# Reading a minibinder's interface with ycf83

The target is the uncharacterized protein ycf83 from Pyropia yezoensis: MEGNMGFITITKPALKQIAILKNDHENDVHLRIGVRQGGCSGMSYSMNFEHVDKLKDTDERLRLDNFSVVCDPKSLLYLYGLSLDFSSELIGGGFQFSNPNASQTCGCGKSFSG

The starting design is an 89-residue helical minibinder: DRIRRLIREIAERFGISENQAMMFALTMLRKVYRRMREDGGLSFREAAREVLGRKMEAVAEADGGEHSDADIDFLRRHLFEIVVILENN

Co-folded model of the target and the binder:
């Protein structure tokens, strides 16, 4: 199975929230996760629904029951071993990426950097 | 050992864990074998050059200048050596 290696773990709360957000989009979308270095000290994560026609053959794809999660190969380098979670708490809530192998967090949060 | 050293060098250069670097290399190896299944005339090394070449071009495009061309070439060369060692074992 090409591209289906499970490069991240997505928790049930995160899956549920992604499904809610997907309802605001057309049926032909996948979730793209990107990673880029943020400023001088950390990693920045992005999550966007985009049309399936944007899939490139160099992308990595994780097929789930109702949609696919994709990433470019640069982002894939940083995504292995991460867990994507969601918290509905009013303070500190939202989507959260965590990496059990990360050795540091940025001063503005508890999220993975590295 | 050779593979562990190459993996550690990637991990240090890119600020990732050794597990992340190894998983990335294994992903590349699987894609090399897939490419060979698609074209039975390709040798392992030919398939590896093609797969890694395309992946590094896509890395550079997605990177937006966060890594130097030297960093990306470093990754390509290390991954090539790793997949060759893994194929021989």
């Amino acid at each position: 199975m090409e591209g289906n290696m499970g490069f991240i773990t997505i928790t049930k709360p995160a899956l549920k929230q992604i499904a809610i957000l997907k309802n605001d989009h057309e049926n032909d979308v996948h979730l793209r996760i990107g990673v880029r270095q943020g400023g001088c000290s950390g990693m920045s994560y992005s999550m966007n629904f985009e049309h399936v026609d944007k899939l490139k053959d160099t992308d990595e794809r994780l097929r789930l029951d109702n949609f696919s999660v994709v990433c470019d190969p640069k982002s894939l380098l940083y995504l292995y071993g991460l867990s994507l979670d969601f918290s509905s708490e009013l303070i500190g809530g939202g989507f959260q990426f965590s990496n059990p192998n990360a050795s540091q967090t940025c001063g503005c949060g508890k999220s993975f950097s590295g | 050992d050779r593979i562990r050293r190459l993996i550690r060098e990637i991990a240090e250069r890119f600020g990732i864990s050794e597990n992340q670097a190894m998983m990335f290399a294994l992903t590349m190896l699987r894609k090399v074998y897939r490419r060979m299944r698609e074209d039975g005339g390709l040798s392992f090394r030919e398939a590896a050059r093609e797969v890694l070449g395309r992946k590094m071009e896509a890395v550079a495009e997605a990177d937006g200048g966060e890594h130097s061309d030297a960093d990306i070439d470093f990754l390509r060369r290390h991954l090539f050596e790793i997949v060759v060692i893994l194929e021989n074992n």

The site centers on the target's helical residues P73, K74 and L76 to L79, followed by Y80 and G81 in a loop. Around them lie the target's R36, Q37 and a mostly acidic stretch from D57 to E60.

Every structure here, and every verdict on binding, comes from computation rather than measurement. Each step mutates the current lead, the best design so far, beginning with the starting sequence.

## N19S

Binder N19, in helix 2, only grazes target N101, so does shortening it to serine matter? The mutation is expected to reduce affinity and is dropped. Serine holds no steady contact, and binder E61 loses its salt bridge to target K56, though the local contacts offer little explanation.

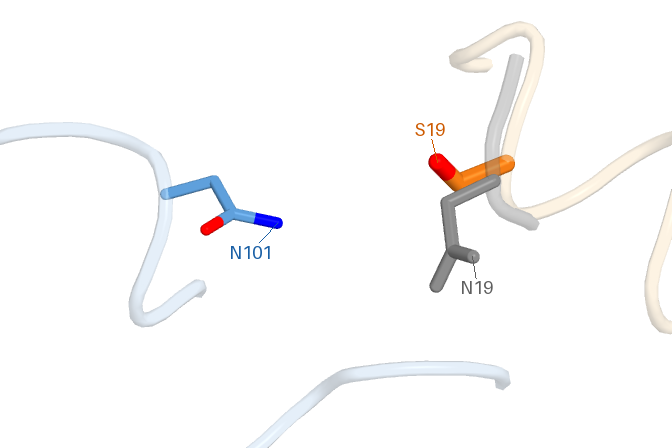
N19S beside target N101, with the old side chain gray, the new one orange and target residues blue. The close-ups each come from a single predicted structure, whose polar contacts are dashed; the text follows the consensus of the predictions, so the two can differ.

## R54E/V59I/H67F

Binder R54 forms a salt bridge with target D57, V59 rests on target P73 and K74, and H67 hydrogen-bonds to target Y78. What comes of changing all three? Predicted binding is about the same, and the current lead stays. Glutamate loses the bridge, isoleucine keeps valine's partners, and phenylalanine lies against target K74, L77 and Y78. New packing may offset the lost polar bonds.

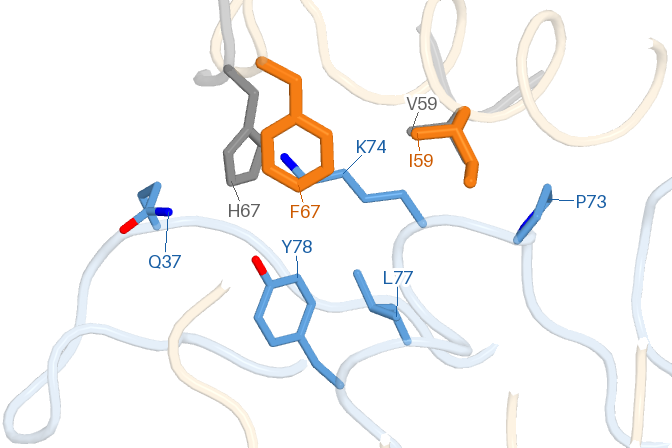
H67F and V59I with target Q37, P73, K74, L77 and Y78.

## Q20M/F24I/H67Q

Binder Q20 hydrogen-bonds to the backbone of target Y78 and Y80, F24 covers target L76, L77 and Y80, and H67 bonds to target Y78. Can methionine, isoleucine and glutamine stand in? Predicted binding is far weaker, and the set is discarded. No reliable pose emerges. Methionine cannot make glutamine's backbone bonds, which is one possible cause among three changes.

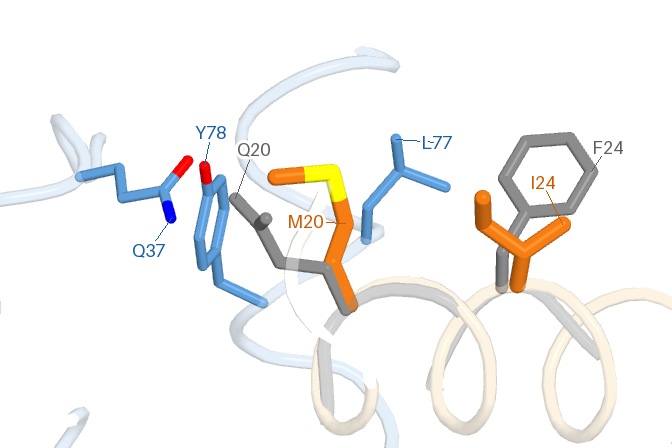
Q20M and F24I near target Q37, L77 and Y78, with the old binder overlaid on the new pose.

## Q20F/M23V/K55T

Binder Q20 and M23 both touch target Y80, while K55 bonds to the backbone of target T58 and leans on P73. How does this trio fare? It is expected to reduce affinity sharply and is not kept. The binder cannot be placed with confidence, so the loss of glutamine's hydrogen bonds is again only a suspect.

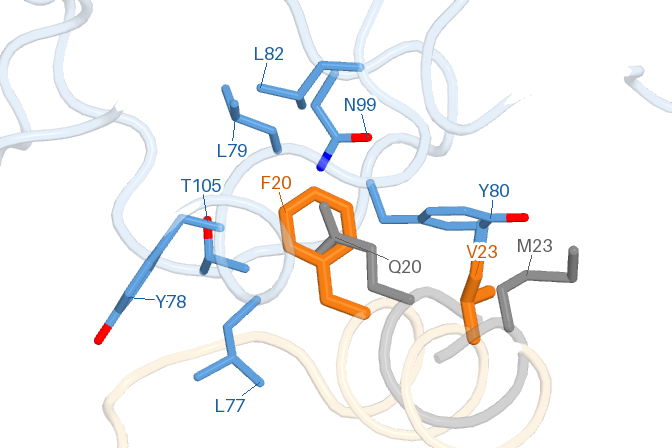
Q20F and M23V with target residues including L77, Y78, L79 and Y80.

## V59F

Binder V59, in helix 3, sits against target P73 and K74. Is there room for an aromatic ring? The mutation is expected to enhance affinity greatly, and this design becomes the current lead. Phenylalanine keeps both partners and reaches target L77, while binder D63 settles against target K74. The ring probably buries hydrophobic surface that valine leaves open in this design.

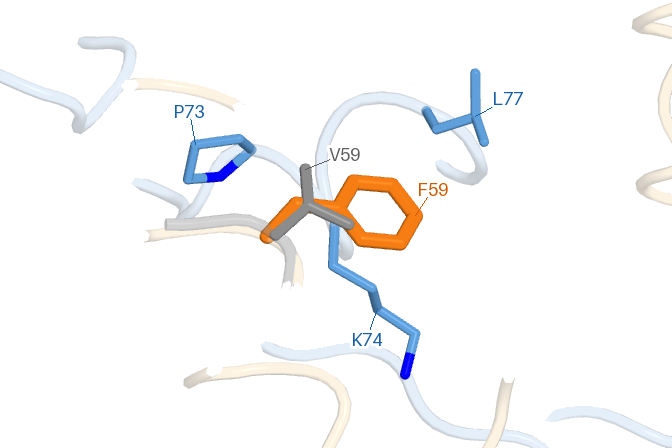
V59F with target P73, K74 and L77.

## F14M/K55Q/L75M

Binder F14 contacts target L77, L75 just brushes it, and K55 engages target T58 and P73. What do two methionines and a glutamine do? Predicted affinity hardly moves, so the current lead stands. Both methionines touch target L77, and glutamine keeps the backbone bond to target T58 but leaves P73. Small gains and losses may cancel.

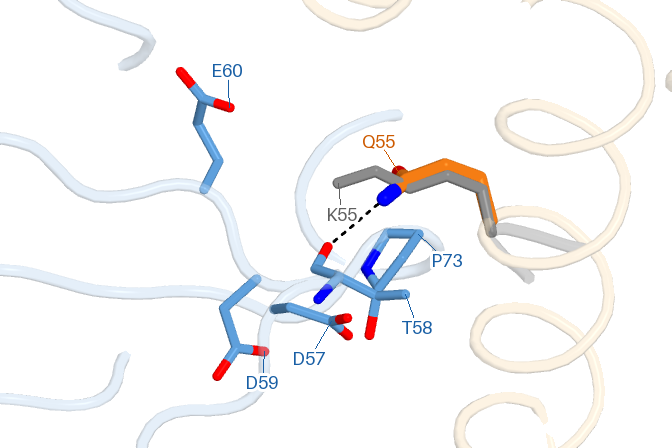
K55Q with target D57 to E60 and P73.

## Q20W/F59W/E66Q

Binder Q20 holds the backbone of target Y78 and Y80, F59 covers target P73, K74 and L77, and E66 pairs with the charge of target K74. Will the site take two tryptophans and a neutral amide? Modelled binding is much weaker, and the mutations are set aside. There is no trustworthy pose to inspect, though crowding and lost hydrogen bonds are both plausible.

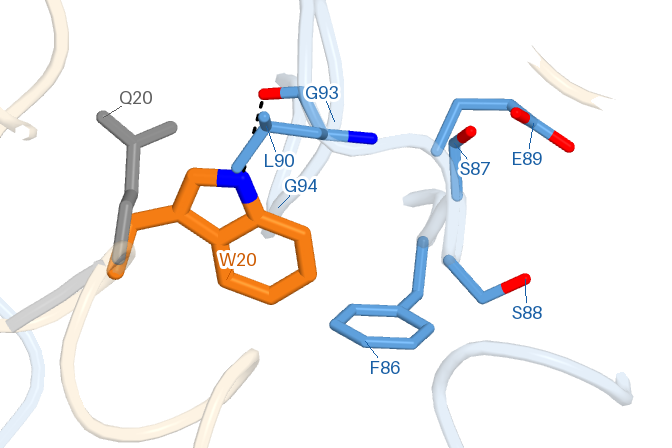
Q20W near target F86 to L90, G93 and G94, with the old binder overlaid on the new pose.

## F14M

Binder F14, in helix 1, touches target L77 and bonds through its own backbone to target Y78. What does methionine do by itself? Expected affinity is essentially unchanged, as is the current lead. Both contacts survive, suggesting that neither needs a ring.

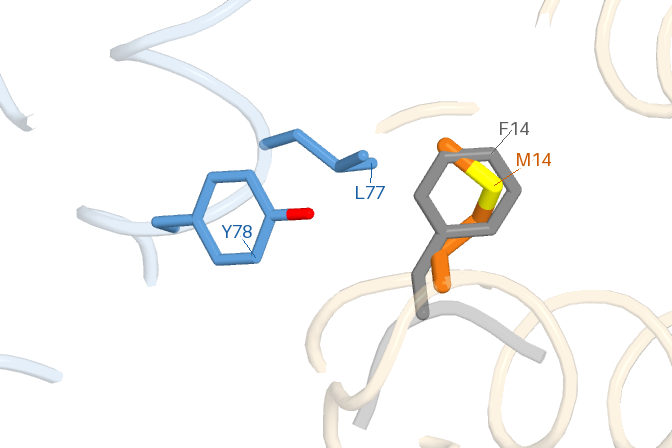
F14M with target L77 and Y78.

## K55N/A58W/F59V

Binder K55 and A58 lie against target T58 and P73, and F59 extends to target L77. What if lysine shortens and the aromatic bulk moves from 59 to 58? This step is expected to reduce affinity greatly and is rejected. Tryptophan adds contact with target K56 and a hydrogen bond to T58, but asparagine lacks lysine's backbone bond and valine falls short of target L77. Binder K31 also loses its salt bridge to target E60. The additions apparently cannot cover these losses.

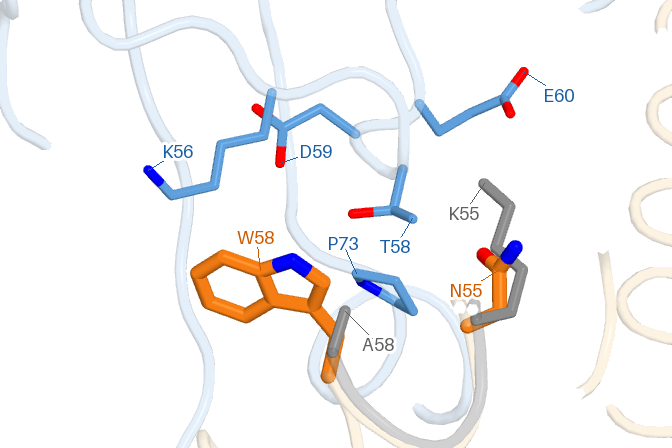
A58W and K55N with target K56, T58, D59, E60 and P73.

## F14M/N19Y/K55Q

Binder N19 has no steady partner, while F14 meets target L77 and Y78, and K55 meets target T58 and P73. What happens when a tyrosine joins two familiar mutations? Predicted binding is slightly stronger, and all three enter the current lead. Tyrosine rests on target Y80 and G81, while methionine and glutamine preserve the earlier contacts. The added ring is a plausible contributor, though it is not tested alone.

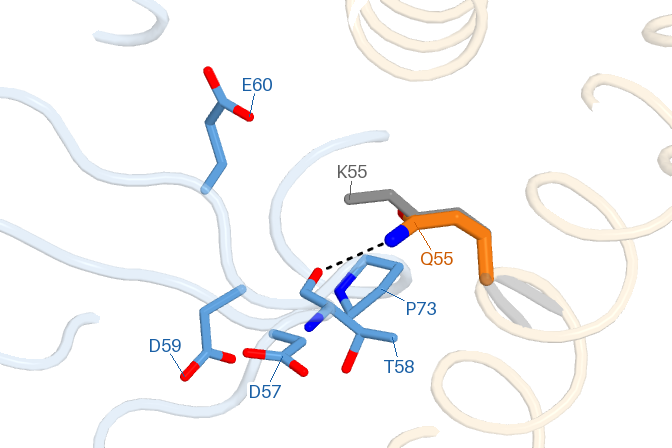
K55Q with target D57 to E60 and P73.

## M14F/I16M/F59I

Binder M14, I16 and F59 all touch target L77. Will other hydrophobic side chains serve equally well? Computed binding is far weaker, and the current lead is retained. Methionine at 16 still meets target L77 and Y78, but positions 14 and 59 both lose L77. Uncovering that leucine may account for the decline.

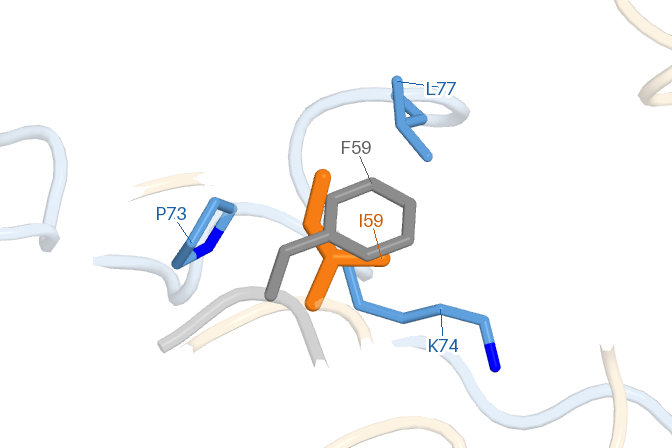
F59I with target P73, K74 and L77.

## I16W

Binder I16 sits in a loop against target L77 and Y78. How does tryptophan fare there? A large reduction in affinity is expected, so isoleucine stays. Tryptophan touches only target L77, and binder M14 loses both its packing and its backbone bond to target Y78. The bulky ring seems to push this region out of register.

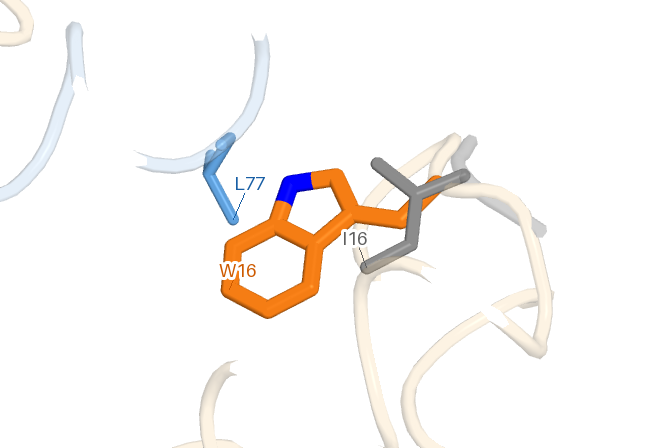
I16W beside target L77, with the old binder overlaid on the new pose.

## I16A/L75M/E87H

Binder I16 contacts target L77 and Y78, while in helix 4, L75 skims target L77 and E87 has no steady partner. What follows from alanine, methionine and histidine? Together they are expected to enhance affinity slightly, and all are carried forward. Alanine keeps both contacts, methionine reaches target L77, and histidine remains unengaged. Binder Q20 now also nestles against target L77 and Y78. A smaller loop residue may allow a closer fit, but the credit cannot be divided.

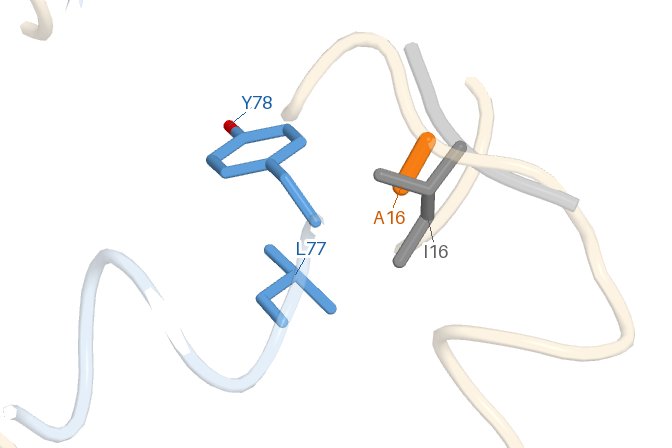
I16A with target L77 and Y78.

## A58H

Binder A58 faces target T58 and P73. Does a larger, polar ring change anything? Predicted binding holds about level, and alanine stays. Histidine touches the same pair, so the position appears to have space without rewarding its use.

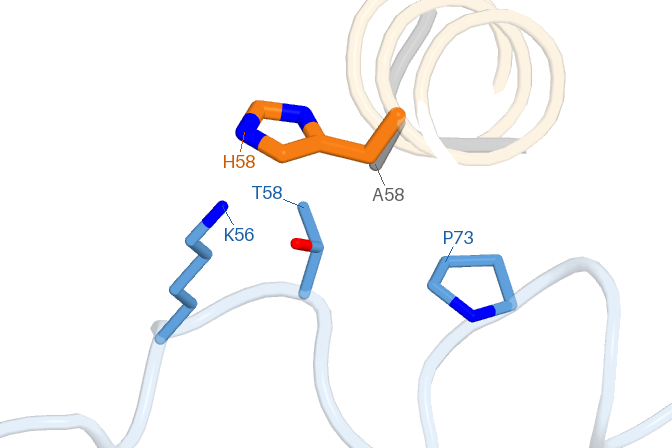
A58H with target K56, T58 and P73.

## G15A/Y19F/E66Q

Binder G15 grazes target Y78, Y19 covers target Y80 and G81, and E66 forms a salt bridge with target K74. What is the effect of adding a methyl while removing a hydroxyl and a charge? Little change in affinity is expected, and the current lead remains. Alanine makes only glancing contacts, phenylalanine keeps tyrosine's partners, and glutamine hydrogen-bonds to target K74 and the Q37 backbone. Hydroxyl and charge both seem dispensable in this combination.

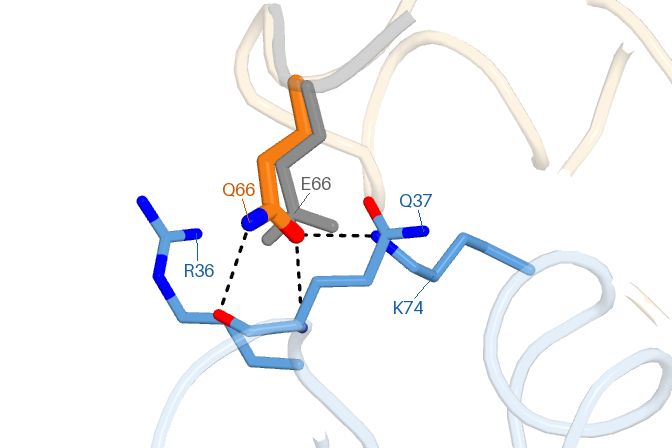
E66Q with target R36, Q37 and K74.

## Q55Y

Binder Q55 hydrogen-bonds to the backbone of target T58. Can tyrosine take its place? Modelled affinity is similar, so the mutation is not adopted. The ring gives up the bond and lies on target T58 and P73, while binder E61 and E66 gain salt bridges to target K56 and R36. The trade looks roughly even.

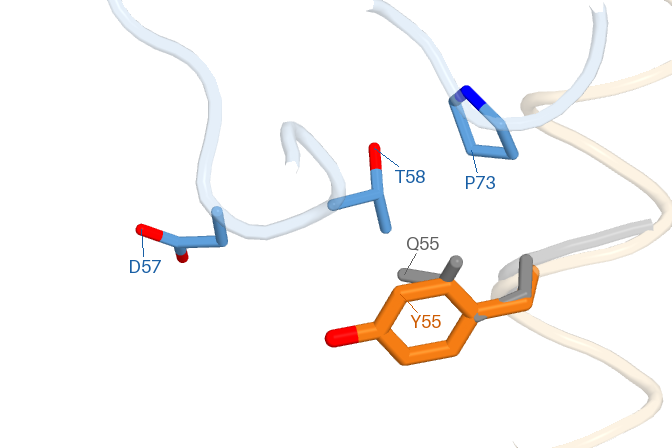
Q55Y with target D57, T58 and P73.

## M14F/T27N/A60K

Binder M14 bonds through its backbone to target Y78, T27 hydrogen-bonds to target Y80, and A60 has no lasting contact. Where does changing all three lead? Predicted binding is neither clearly stronger nor weaker, and none is kept. The backbone bond persists, lysine finds no partner, and asparagine bonds to target E60 as well as Y80. Losses elsewhere, including binder H67's bond to target Y78, may balance that gain.

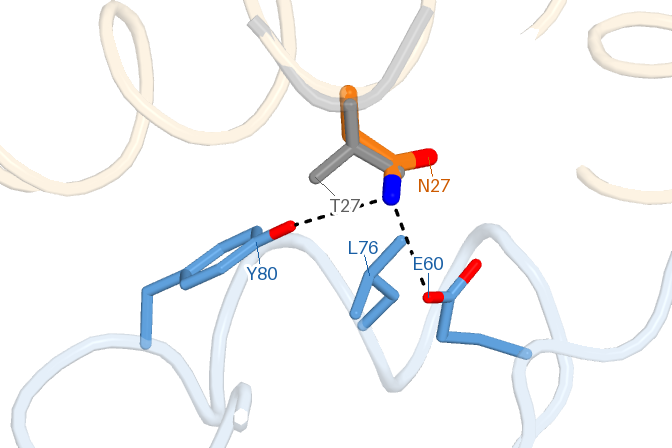
T27N with target E60, L76 and Y80.

## T27F

Binder T27 offers a hydroxyl to target Y80. What if it offers a hydrophobic ring? Predicted binding is weaker, so threonine remains. Phenylalanine presses against target E60 and L76, but the hydrogen bond disappears, as does binder K31's salt bridge to target E60. This spot probably prefers a small polar group.

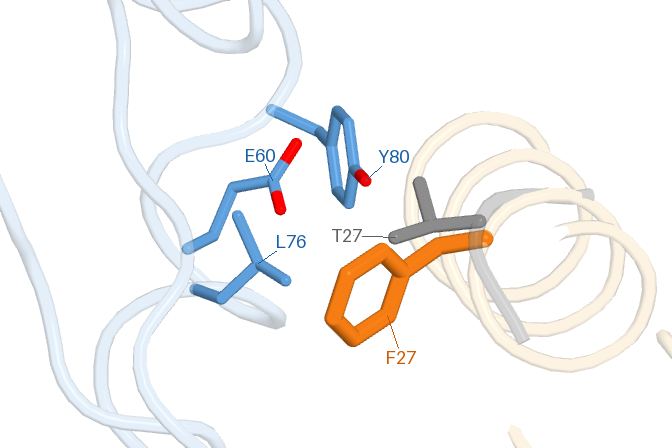
T27F with target E60, L76 and Y80.

## Q55K/A58G/F59V

Binder Q55 and A58 contact target T58, and F59 spans target P73, K74 and L77. What results from restoring lysine and trimming the other two? Expected affinity is about the same, and the current lead holds. Lysine keeps the backbone bond to target T58, glycine scarcely makes contact, and valine loses target L77. Given the earlier effect of V59F, the contacts do not fully explain this. Binder M75 on target L77, or new hydrogen bonds from binder S17 and Q20 to target N101, may compensate.

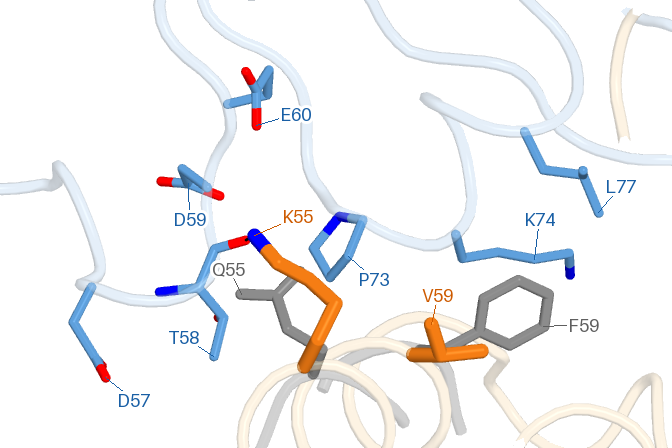
Q55K and F59V with target D57 to E60, P73, K74 and L77.

## What ycf83 wants from a binder

The best design overall carries F14M/I16A/N19Y/K55Q/V59F/L75M/E87H, has a confidently modelled interface, and is predicted to bind far more strongly than the start: DRIRRLIREIAERMGASEYQAMMFALTMLRKVYRRMREDGGLSFREAAREVLGRQMEAFAEADGGEHSDADIDFMRRHLFEIVVILHNN

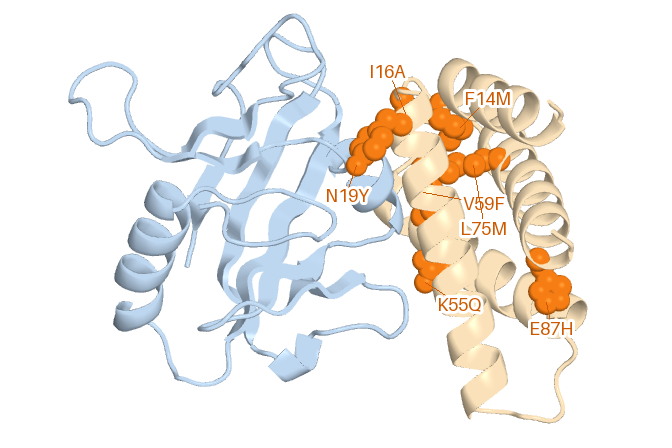
The final complex, with the target pale blue, the binder pale orange and side chains that differ from the start as orange spheres.

The predictions favor hydrophobic cover over target P73 and L77, supplied by binder positions 16, 24, 59 and 75. Phenylalanine at 59 gives the clearest single gain, although its value seems to depend on its neighbors. Position 14 accepts methionine or phenylalanine, and an aromatic ring at 19 can extend the cover to target Y80 and G81.

Around that patch, they favor polar partners: glutamine at binder 20 for the backbone of target Y78 and Y80, threonine or asparagine at 27 for target Y80, and glutamate or glutamine at 66 for target K74 and Q37. Binder positions 55 and 58 are more permissive.

The predictions argue against tryptophan at binder 16, serine at 19 and phenylalanine at 27. Replacing binder Q20 also looks risky, since every variant lacking it is expected to bind far more weakly, though each carries other mutations too.